# Mutating a minibinder against a Trichonephila transposase-like protein

The target was the Mutator-like transposase domain-containing protein from Trichonephila, possibly a single domain of it.

Target sequence: MDFENPCSFPQNETAMRPGCSKDISHPNLNIQSAPSLDNATDETQPYTVERIVRRKGKILPNKRVICDIGFVIHQARELEIHSHKCKFGGALIFSHIQYSGLGATLLFKCSNFLCSKISRLHSDQEVECLNQLTVLGALSTGSGFSQEREKFSVMNMTYMGKHVFASCERTTGTILDACVESNLAD

Starting binder sequence: GSRRRRWRRNLKLVASAMLERLRRGESGEDAARALASAAASASGSSSRERRIARRIAEGIVRRALLELR

In silico complex, binder last:
């Protein structure tokens, strides 16, 4: 696993217990829901140092993406390393996601505001190639943009816009033309 | 439409080219890689663009071979 990963997290520090590690008991990816797991009792103590300097995690969208599983796992494990090295005791937690066709990039920020660490987790090493290849697949099967978008929408996945799809079609055609021309020169 | 007919026609041209390379004794894998690499070199200006173009060209060649059955 060769990625930035957060496989396991130290527990969040409670106020002034020096031997207490922070955020250890829960992966921040699993608590992107409202901060329900850690704050049941702490809601009565609004101004601890820990609460003042910490970011809230965000909820991961409920969508599917095509991914390179090994690449994702590696990056997830690399994200966890920060929880062992952060001098402010923070862990990388989910901030937001950016989609690009069938792929995505997840942005993570340290839970401690004093730490400026930001890391990304990519769904694939070559998302642009994935998007181009899916359009090649559509051309090969006689599918158009509307058919492809409907297919992925049913699977609860994002897709590229019509103009990007058309650009990929043109690129595929240009490369096909080059294949023809390269053979003639041979 | 006419664009789809042109696309299929060009695929058949690529398929015929692959057959000729096989008849000359090239392995199918080597012939496909060589054709895709040449097309990619003609298609991109940066090394990243050429790498992506090569992967697309390999896909096109594979699809063209299906036309031969």
């Amino acid at each position: 696993m060769d990625f930035e990963n957060p496989c396991s997290f130290p527990q969040n520090e409670t106020a002034m217990r020096p031997g207490c590690s922070k955020d250890i008991s829960h992966p921040n990816l699993n608590i992107q829901s409202a901060p329900s797991l850690d704050n049941a009792t702490d809601e009565t103590q609004p101004y601890t140092v820990e609460r003042i300097v910490r970011r809230k995690g965000k909820i991961l969208p409920n969508k599917r993406v095509i991914c390179d599983i090994g690449f994702v796992i590696h990056q997830a494990r690399e994200l966890e390393i920060h929880s062992h090295k952060c001098k402010f005791g923070g862990a990388l937690i989910f901030s937001h996601i950016q989609y690009s066709g069938l792929g995505a990039t997840l942005l993570f920020k340290c839970s401690n505001f004093l730490c400026s660490k930001i890391s990304r987790l990519h769904s694939d090493q070559e998302v642009e190639c994935l998007n181009q290849l899916t359009v090649l697949g559509a051309l090969s099967t006689g599918s158009g943009f509307s058919q492809e978008r409907e297919k992925f929408s049913v699977m609860n996945m994002t897709y590229m816009g019509k103009h990007v799809f058309a650009s990929c079609e043109r690129t595929t055609g240009t490369i096909l033309d080059a294949c023809v021309e390269s053979n003639l020169a041979d | 439409g006419s664009r789809r007919r042109r696309w299929r026609r060009n695929l058949k041209l690529v398929a015929s080219a692959m057959l000729e390379r096989l008849r000359r004794g090239e392995s199918g894998e080597d012939a496909a890689r060589a054709l895709a690499s040449a097309a990619a070199s003609a298609s991109g200006s940066s090394s990243r663009e050429r790498r992506i173009a090569r992967r697309i060209a390999e896909g096109i060649v594979r699809r063209a071979l299906l036309e031969l059955r």

All structures and effects on binding were predicted by computer rather than measured.

## 1. Positions 11 and 13

Introducing L to Y at position 11 and L to G at position 13 into the binder sharply lowered its predicted affinity. Both sit in the first helix. L11 had only grazed target L176, whereas Y11 lay against it and S140. L13 had rested on target V180, but G13 merely brushed N183. Glycine removes a nonpolar side chain and tends to destabilize helices, which may have outweighed the new tyrosine contacts, although the two effects were not separated. The starting design remained the current lead.

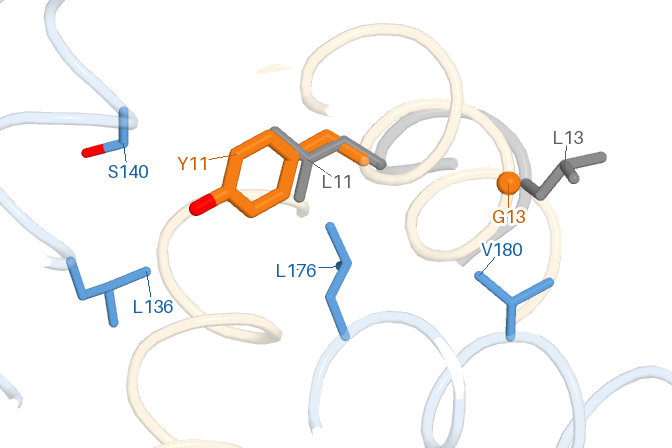
L to Y at position 11 and L to G at position 13 near target L136, S140, L176 and V180, with old side chains gray, new ones orange and target residues blue. Dashes in these pictures mark polar contacts in a single prediction; the description keeps to bonds found in a majority of the models.

## 2. Positions 6 and 53

R to W at position 6 with A to W at position 53, compared with the current lead, was predicted to reduce affinity. In the first helix, R6 gave up a salt bridge to target D177, and W6 lay on G173 and L176 instead. In the third helix, W53 kept the alanine's contact with target I175 and added T174. Binder N10 also lost its hydrogen bond to target D177. The bulky rings may have shifted the binder's fit, and neither was kept.

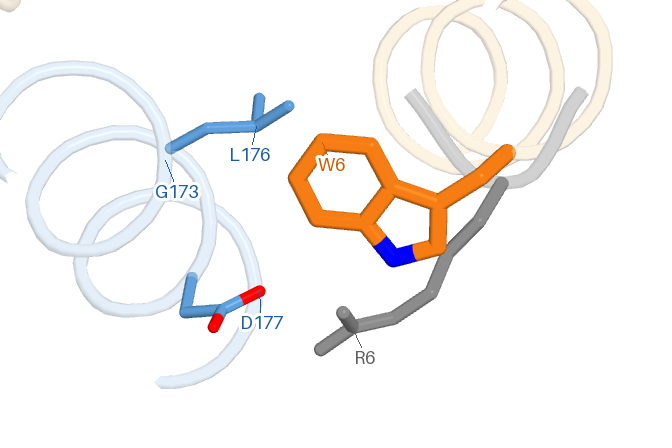
R to W at position 6, with target G173, L176 and D177.

## 3. Positions 14 and 42

Consider V to L at position 14 and A to R at position 42. Relative to the current lead, predicted affinity rose. V14, in the first helix, had touched target C179 and V180, while the longer L14 reached L176 and C179. In the second helix, A42 had hardly met target A178, but R42 formed a salt bridge with E181 and leaned on S182. Binder R4 also engaged target L139, S143 and E169. Better nonpolar fit and new charge pairing could each have helped. This mutant became the current lead.

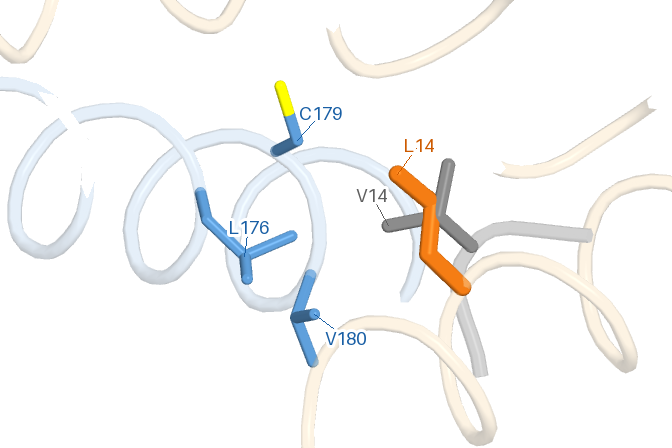
V to L at position 14, with target L176, C179 and V180.

## 4. Positions 14 and 42

Introducing L to R at position 14 and R to V at position 42 greatly lowered predicted affinity. No reliable bound arrangement emerged, so new contacts could not be read. A charge where leucine had covered target L176 and C179 would probably be costly to bury, and valine cannot replace the salt bridge to E181. Both mutations were dropped.

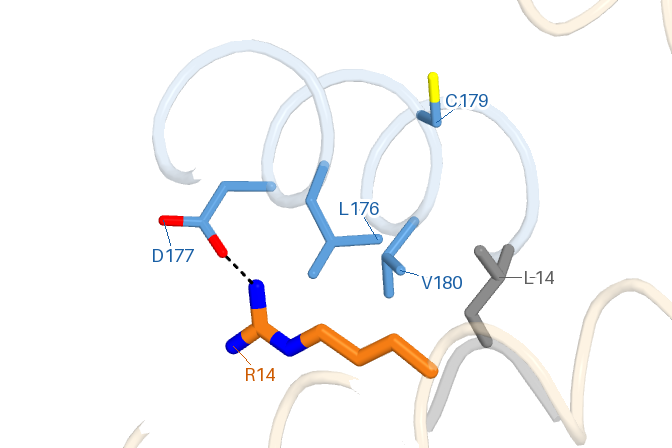
L to R at position 14, with target L176, D177, C179 and V180.

## 5. Positions 14 and 43

L to I at position 14 with S to A at position 43, compared with the current lead, was predicted to reduce affinity severely. I14 left target L176 and sat on C179 and V180, as valine had. Loop residue 43 made only glancing contact before and after. Binder R4 lost its hold on target L139 and E169, and binder R21 its hydrogen bond to target N183. Isoleucine, like valine, branches near the backbone and may fit this site less well than leucine, though position 43 could have contributed. The lead was unchanged.

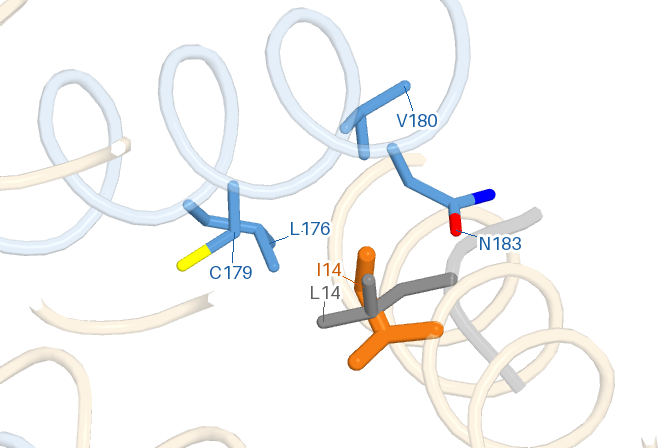
L to I at position 14, with target L176, C179, V180 and N183.

## 6. Positions 55 and 60

Consider R to A at position 55 and I to V at position 60. Predicted affinity increased over that of the current lead. Both mutations shortened side chains in the third helix. A55 retained the arginine's contact with target C129 and added L133. I60 had pressed against target L136, T172, I175 and L176, whereas V60 only skimmed L136 and L176. Meanwhile binder W7 moved off target L176, gaining E169, R170 and a hydrogen bond to D177. Smaller side chains may have let the binder settle differently, but neither mutation was tested alone. This mutant became the current lead.

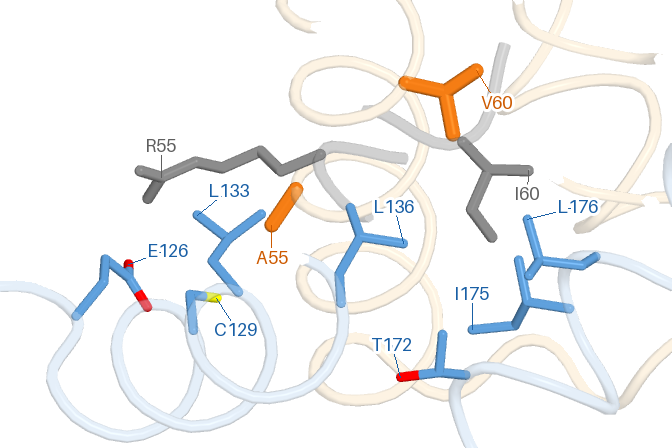
I to V at position 60 and R to A at position 55, with target C129, L133, L136, T172, I175 and L176.

## 7. Positions 4 and 51

Introducing R to P at position 4 and R to K at position 51 left predicted affinity about the same. Near the start of the first helix, P4 only brushed target L139, losing the arginine's salt bridge to E169 and hydrogen bond to the S143 backbone. In the third helix, K51 preserved the salt bridge to target E126 and also touched C129. The R4 contacts thus seemed dispensable, unless lysine compensated. The lead stood.

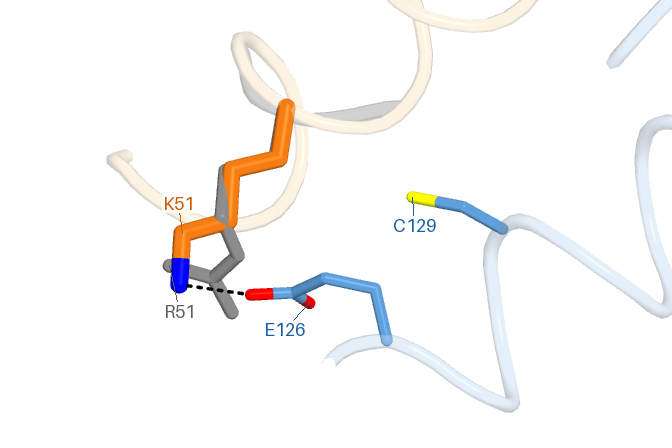
R to K at position 51, with target E126 and C129.

## 8. Positions 2 and 43

S to P at position 2 with S to L at position 43, compared with the current lead, was predicted to roughly preserve affinity. Position 2 had no stable target contact either way. In the loop, L43 reached target I175 and A178, which serine had not steadily touched. Leucine suits such nonpolar neighbors, yet no clear gain followed, and the mutant was not adopted.

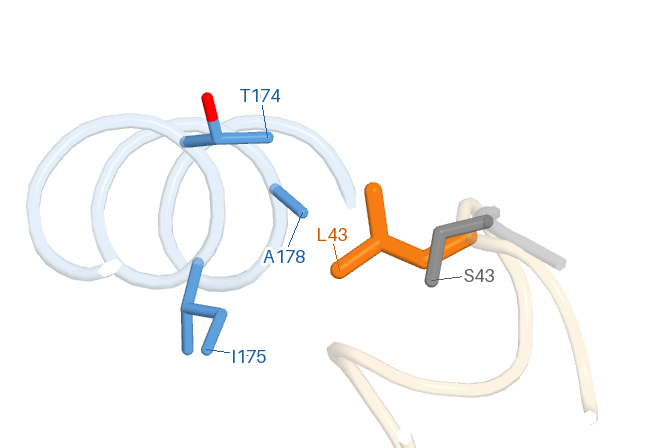
S to L at position 43, with target T174, I175 and A178.

## 9. Positions 43 and 63

Consider S to L at position 43 and R to I at position 63. Relative to the current lead, predicted affinity hardly moved. L43 again added contacts, here with target T174, I175 and A178. In the third helix, I63 lost the arginine's hydrogen bond to target S140, while binder K12 gained one to that residue's backbone. Gains and losses may have cancelled, or all been small. Neither mutation was carried forward.

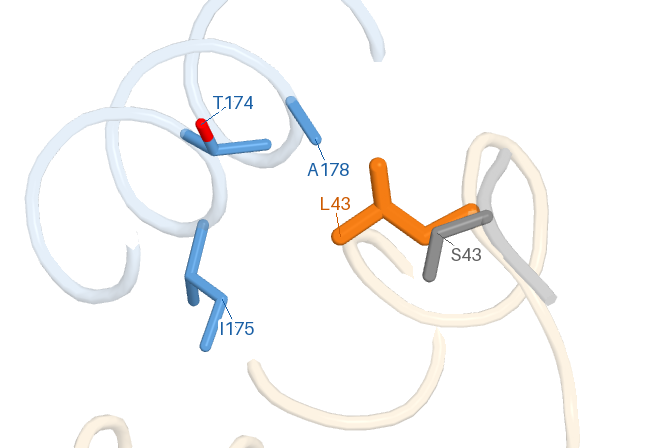
S to L at position 43, beside target T174, I175 and A178.

## 10. Positions 19 and 43

Introducing L to K at position 19 and S to L at position 43 kept predicted affinity near that of the current lead. Neither residue at position 19, in the first helix, steadily touched the target. L43 once more covered target T174, I175 and A178. With a similar result beside each partner mutation, this extra packing appeared to add little. The lead was retained.

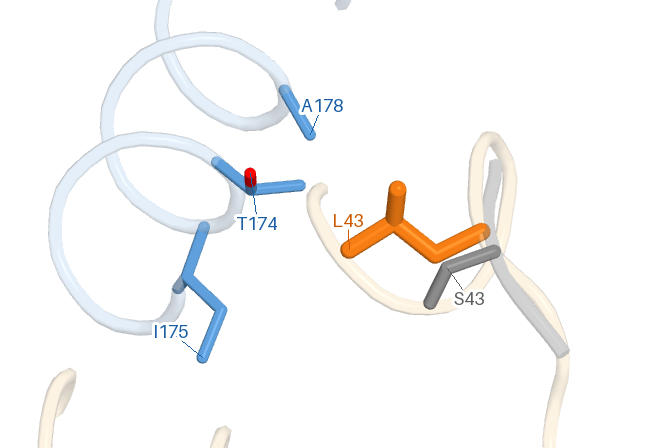
S to L at position 43, shown against target T174, I175 and A178.

## 11. Positions 14 and 63

L to F at position 14 with R to K at position 63, compared with the current lead, was predicted to weaken binding. In this lead, L14 spanned target L176, C179 and V180. F14 kept C179 and V180 but traded L176 for N183. K63 maintained the hydrogen bond to target S140, so the ring was the likelier cause. As with valine and isoleucine, a nonpolar side chain that missed target L176 accompanied a weaker prediction. The mutant was discarded.

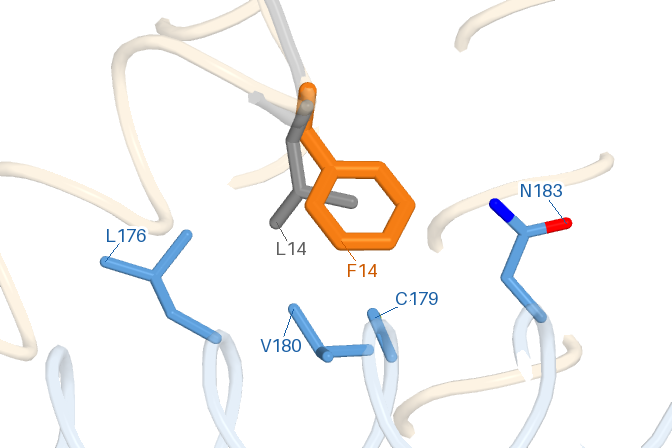
L to F at position 14, with target L176, C179, V180 and N183.

## 12. Positions 6 and 8

Consider R to Q at position 6 and R to F at position 8. Predicted affinity stayed close to that of the current lead. Q6 lost the salt bridge to target D177. R8, also in the first helix, had hydrogen bonded to the backbone of target L139 and S140, and F8 packed against those residues instead. These polar contacts appeared replaceable, suggesting that the lost salt bridge alone did not explain mutant 2. The lead did not change.

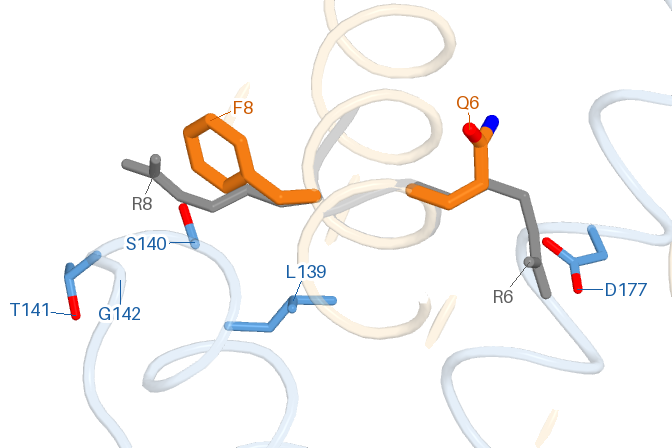
R to F at position 8 and R to Q at position 6, with target L139, S140, G142 and D177.

## 13. Positions 39 and 60

Introducing A to E at position 39 and V to A at position 60 lowered predicted affinity. A39, in the second helix, had lightly touched target I175, A178 and C179, but E39 found no steady partner. A60 still grazed target L136 but no longer L176. Binder L11 and R42 also slipped off target L139 and A178, respectively. Glutamate may be unwelcome beside this largely nonpolar surface, or alanine too small at position 60. Both were left behind.

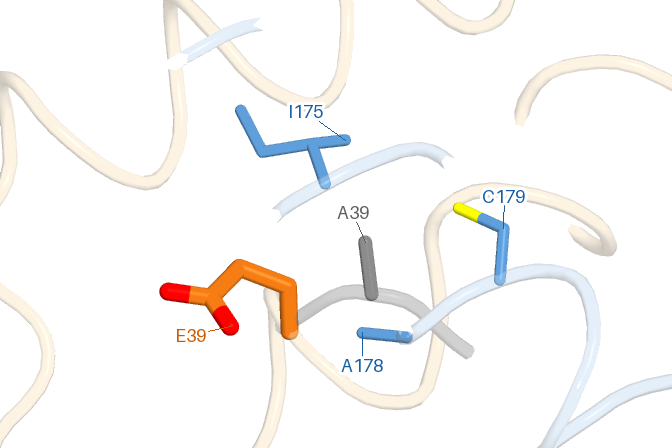
A to E at position 39, with target I175, A178 and C179.

## 14. Positions 7 and 45

W to G at position 7 with S to L at position 45, compared with the current lead, was predicted to leave affinity largely intact. W7 had lain across target L139, E169, R170 and G173 and hydrogen bonded to D177, whereas G7 scarcely touched L139 and L176. Loop position 45 made no lasting target contact in either form. The contacts did not explain why losing so large a side chain cost so little. The lead was kept.

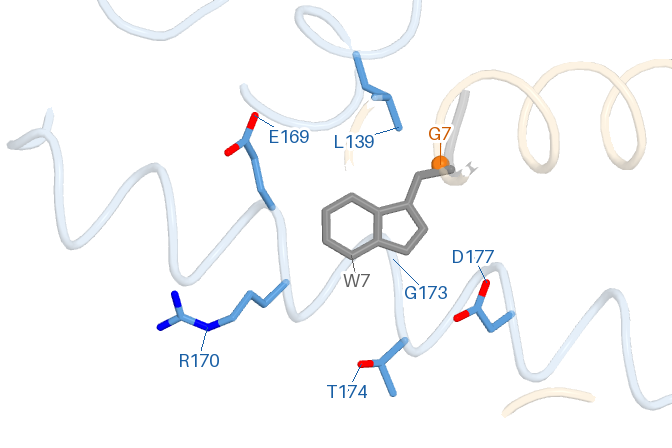
W to G at position 7, with target L139, E169, R170, G173 and D177.

## 15. Positions 4 and 63

Consider R to P at position 4 and R to L at position 63. Relative to the current lead, predicted affinity was neither clearly raised nor lowered. P4 again gave up the bonds to target S143 and E169, and L63 rested on target S140 rather than hydrogen bonding to it. Such polar contacts may be worth little where water can replace them. The mutant was not taken forward.

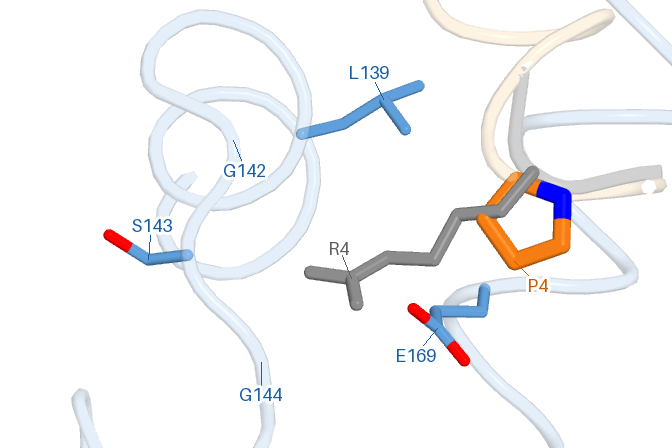
R to P at position 4, with target L139, S143 and E169.

## 16. Positions 7 and 60

Introducing W to Y at position 7 and V to Y at position 60 caused a large drop in predicted affinity. Of the tryptophan's target partners, Y7 kept only G173. Y60, despite its size, just grazed target L136. Nearby, binder A55 lost target L133, and binder R63 lost its hydrogen bond to target S140. Since glycine had been tolerated at position 7, crowding at position 60 seemed the likelier cause, though this was not isolated. Both mutations were rejected.

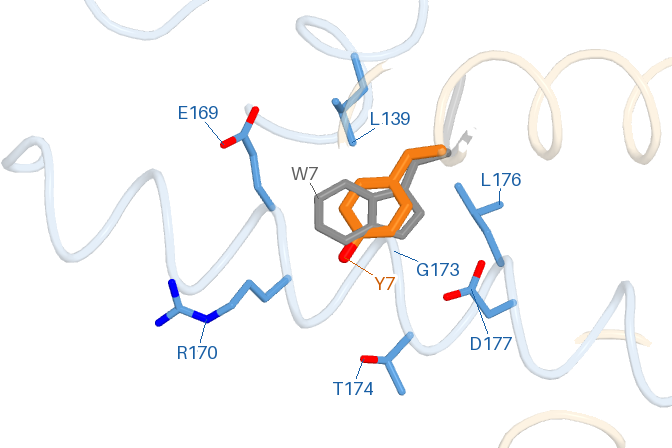
W to Y at position 7, with target L139, E169, R170, G173 and D177.

## The resulting binder

The best design was mutant 6, which carried V to L at position 14, A to R at position 42, R to A at position 55 and I to V at position 60. Its predicted binding was far better than that of the starting design, and its interface was modelled with confidence.

Final binder sequence: GSRRRRWRRNLKLLASAMLERLRRGESGEDAARALASAAASRSGSSSRERRIARAIAEGVVRRALLELR

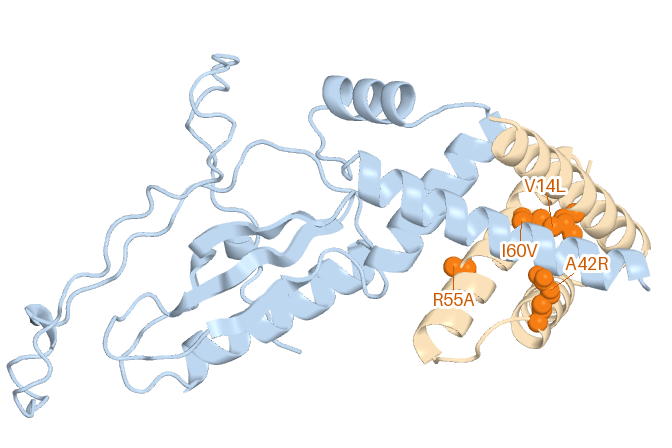
The whole final complex, with the target pale blue, the binder pale orange and side chains that differ from the start as orange spheres.

## What this target wants from a binder

The predictions favored a close nonpolar fit along the target's helices. The clearest preference was for leucine at binder position 14, against target L176, C179 and V180. In the best model it was supported by binder L11 on target L136, L139 and L176, and binder I56 on target T172 and I175. Alanine at position 55 and valine at 60 were favored as a pair, as was arginine at 42, opposite target E181, together with L14.

Binder R48 and R51 matched the acidic target residues E128 and E126, and lysine also served at 51. Positions 4, 6, 7, 8 and 63 accepted some substitutions despite their contacts, and added packing at 43 brought no clear predicted gain.

The predictions argued against charged, aromatic or beta-branched residues at position 14, and against tyrosine or alanine at 60. Glycine at 13 with tyrosine at 11, tryptophans at 6 and 53, and glutamate at 39 also appeared in weaker mutants. Because every mutation came with a partner, these cautions are inferences about individual positions.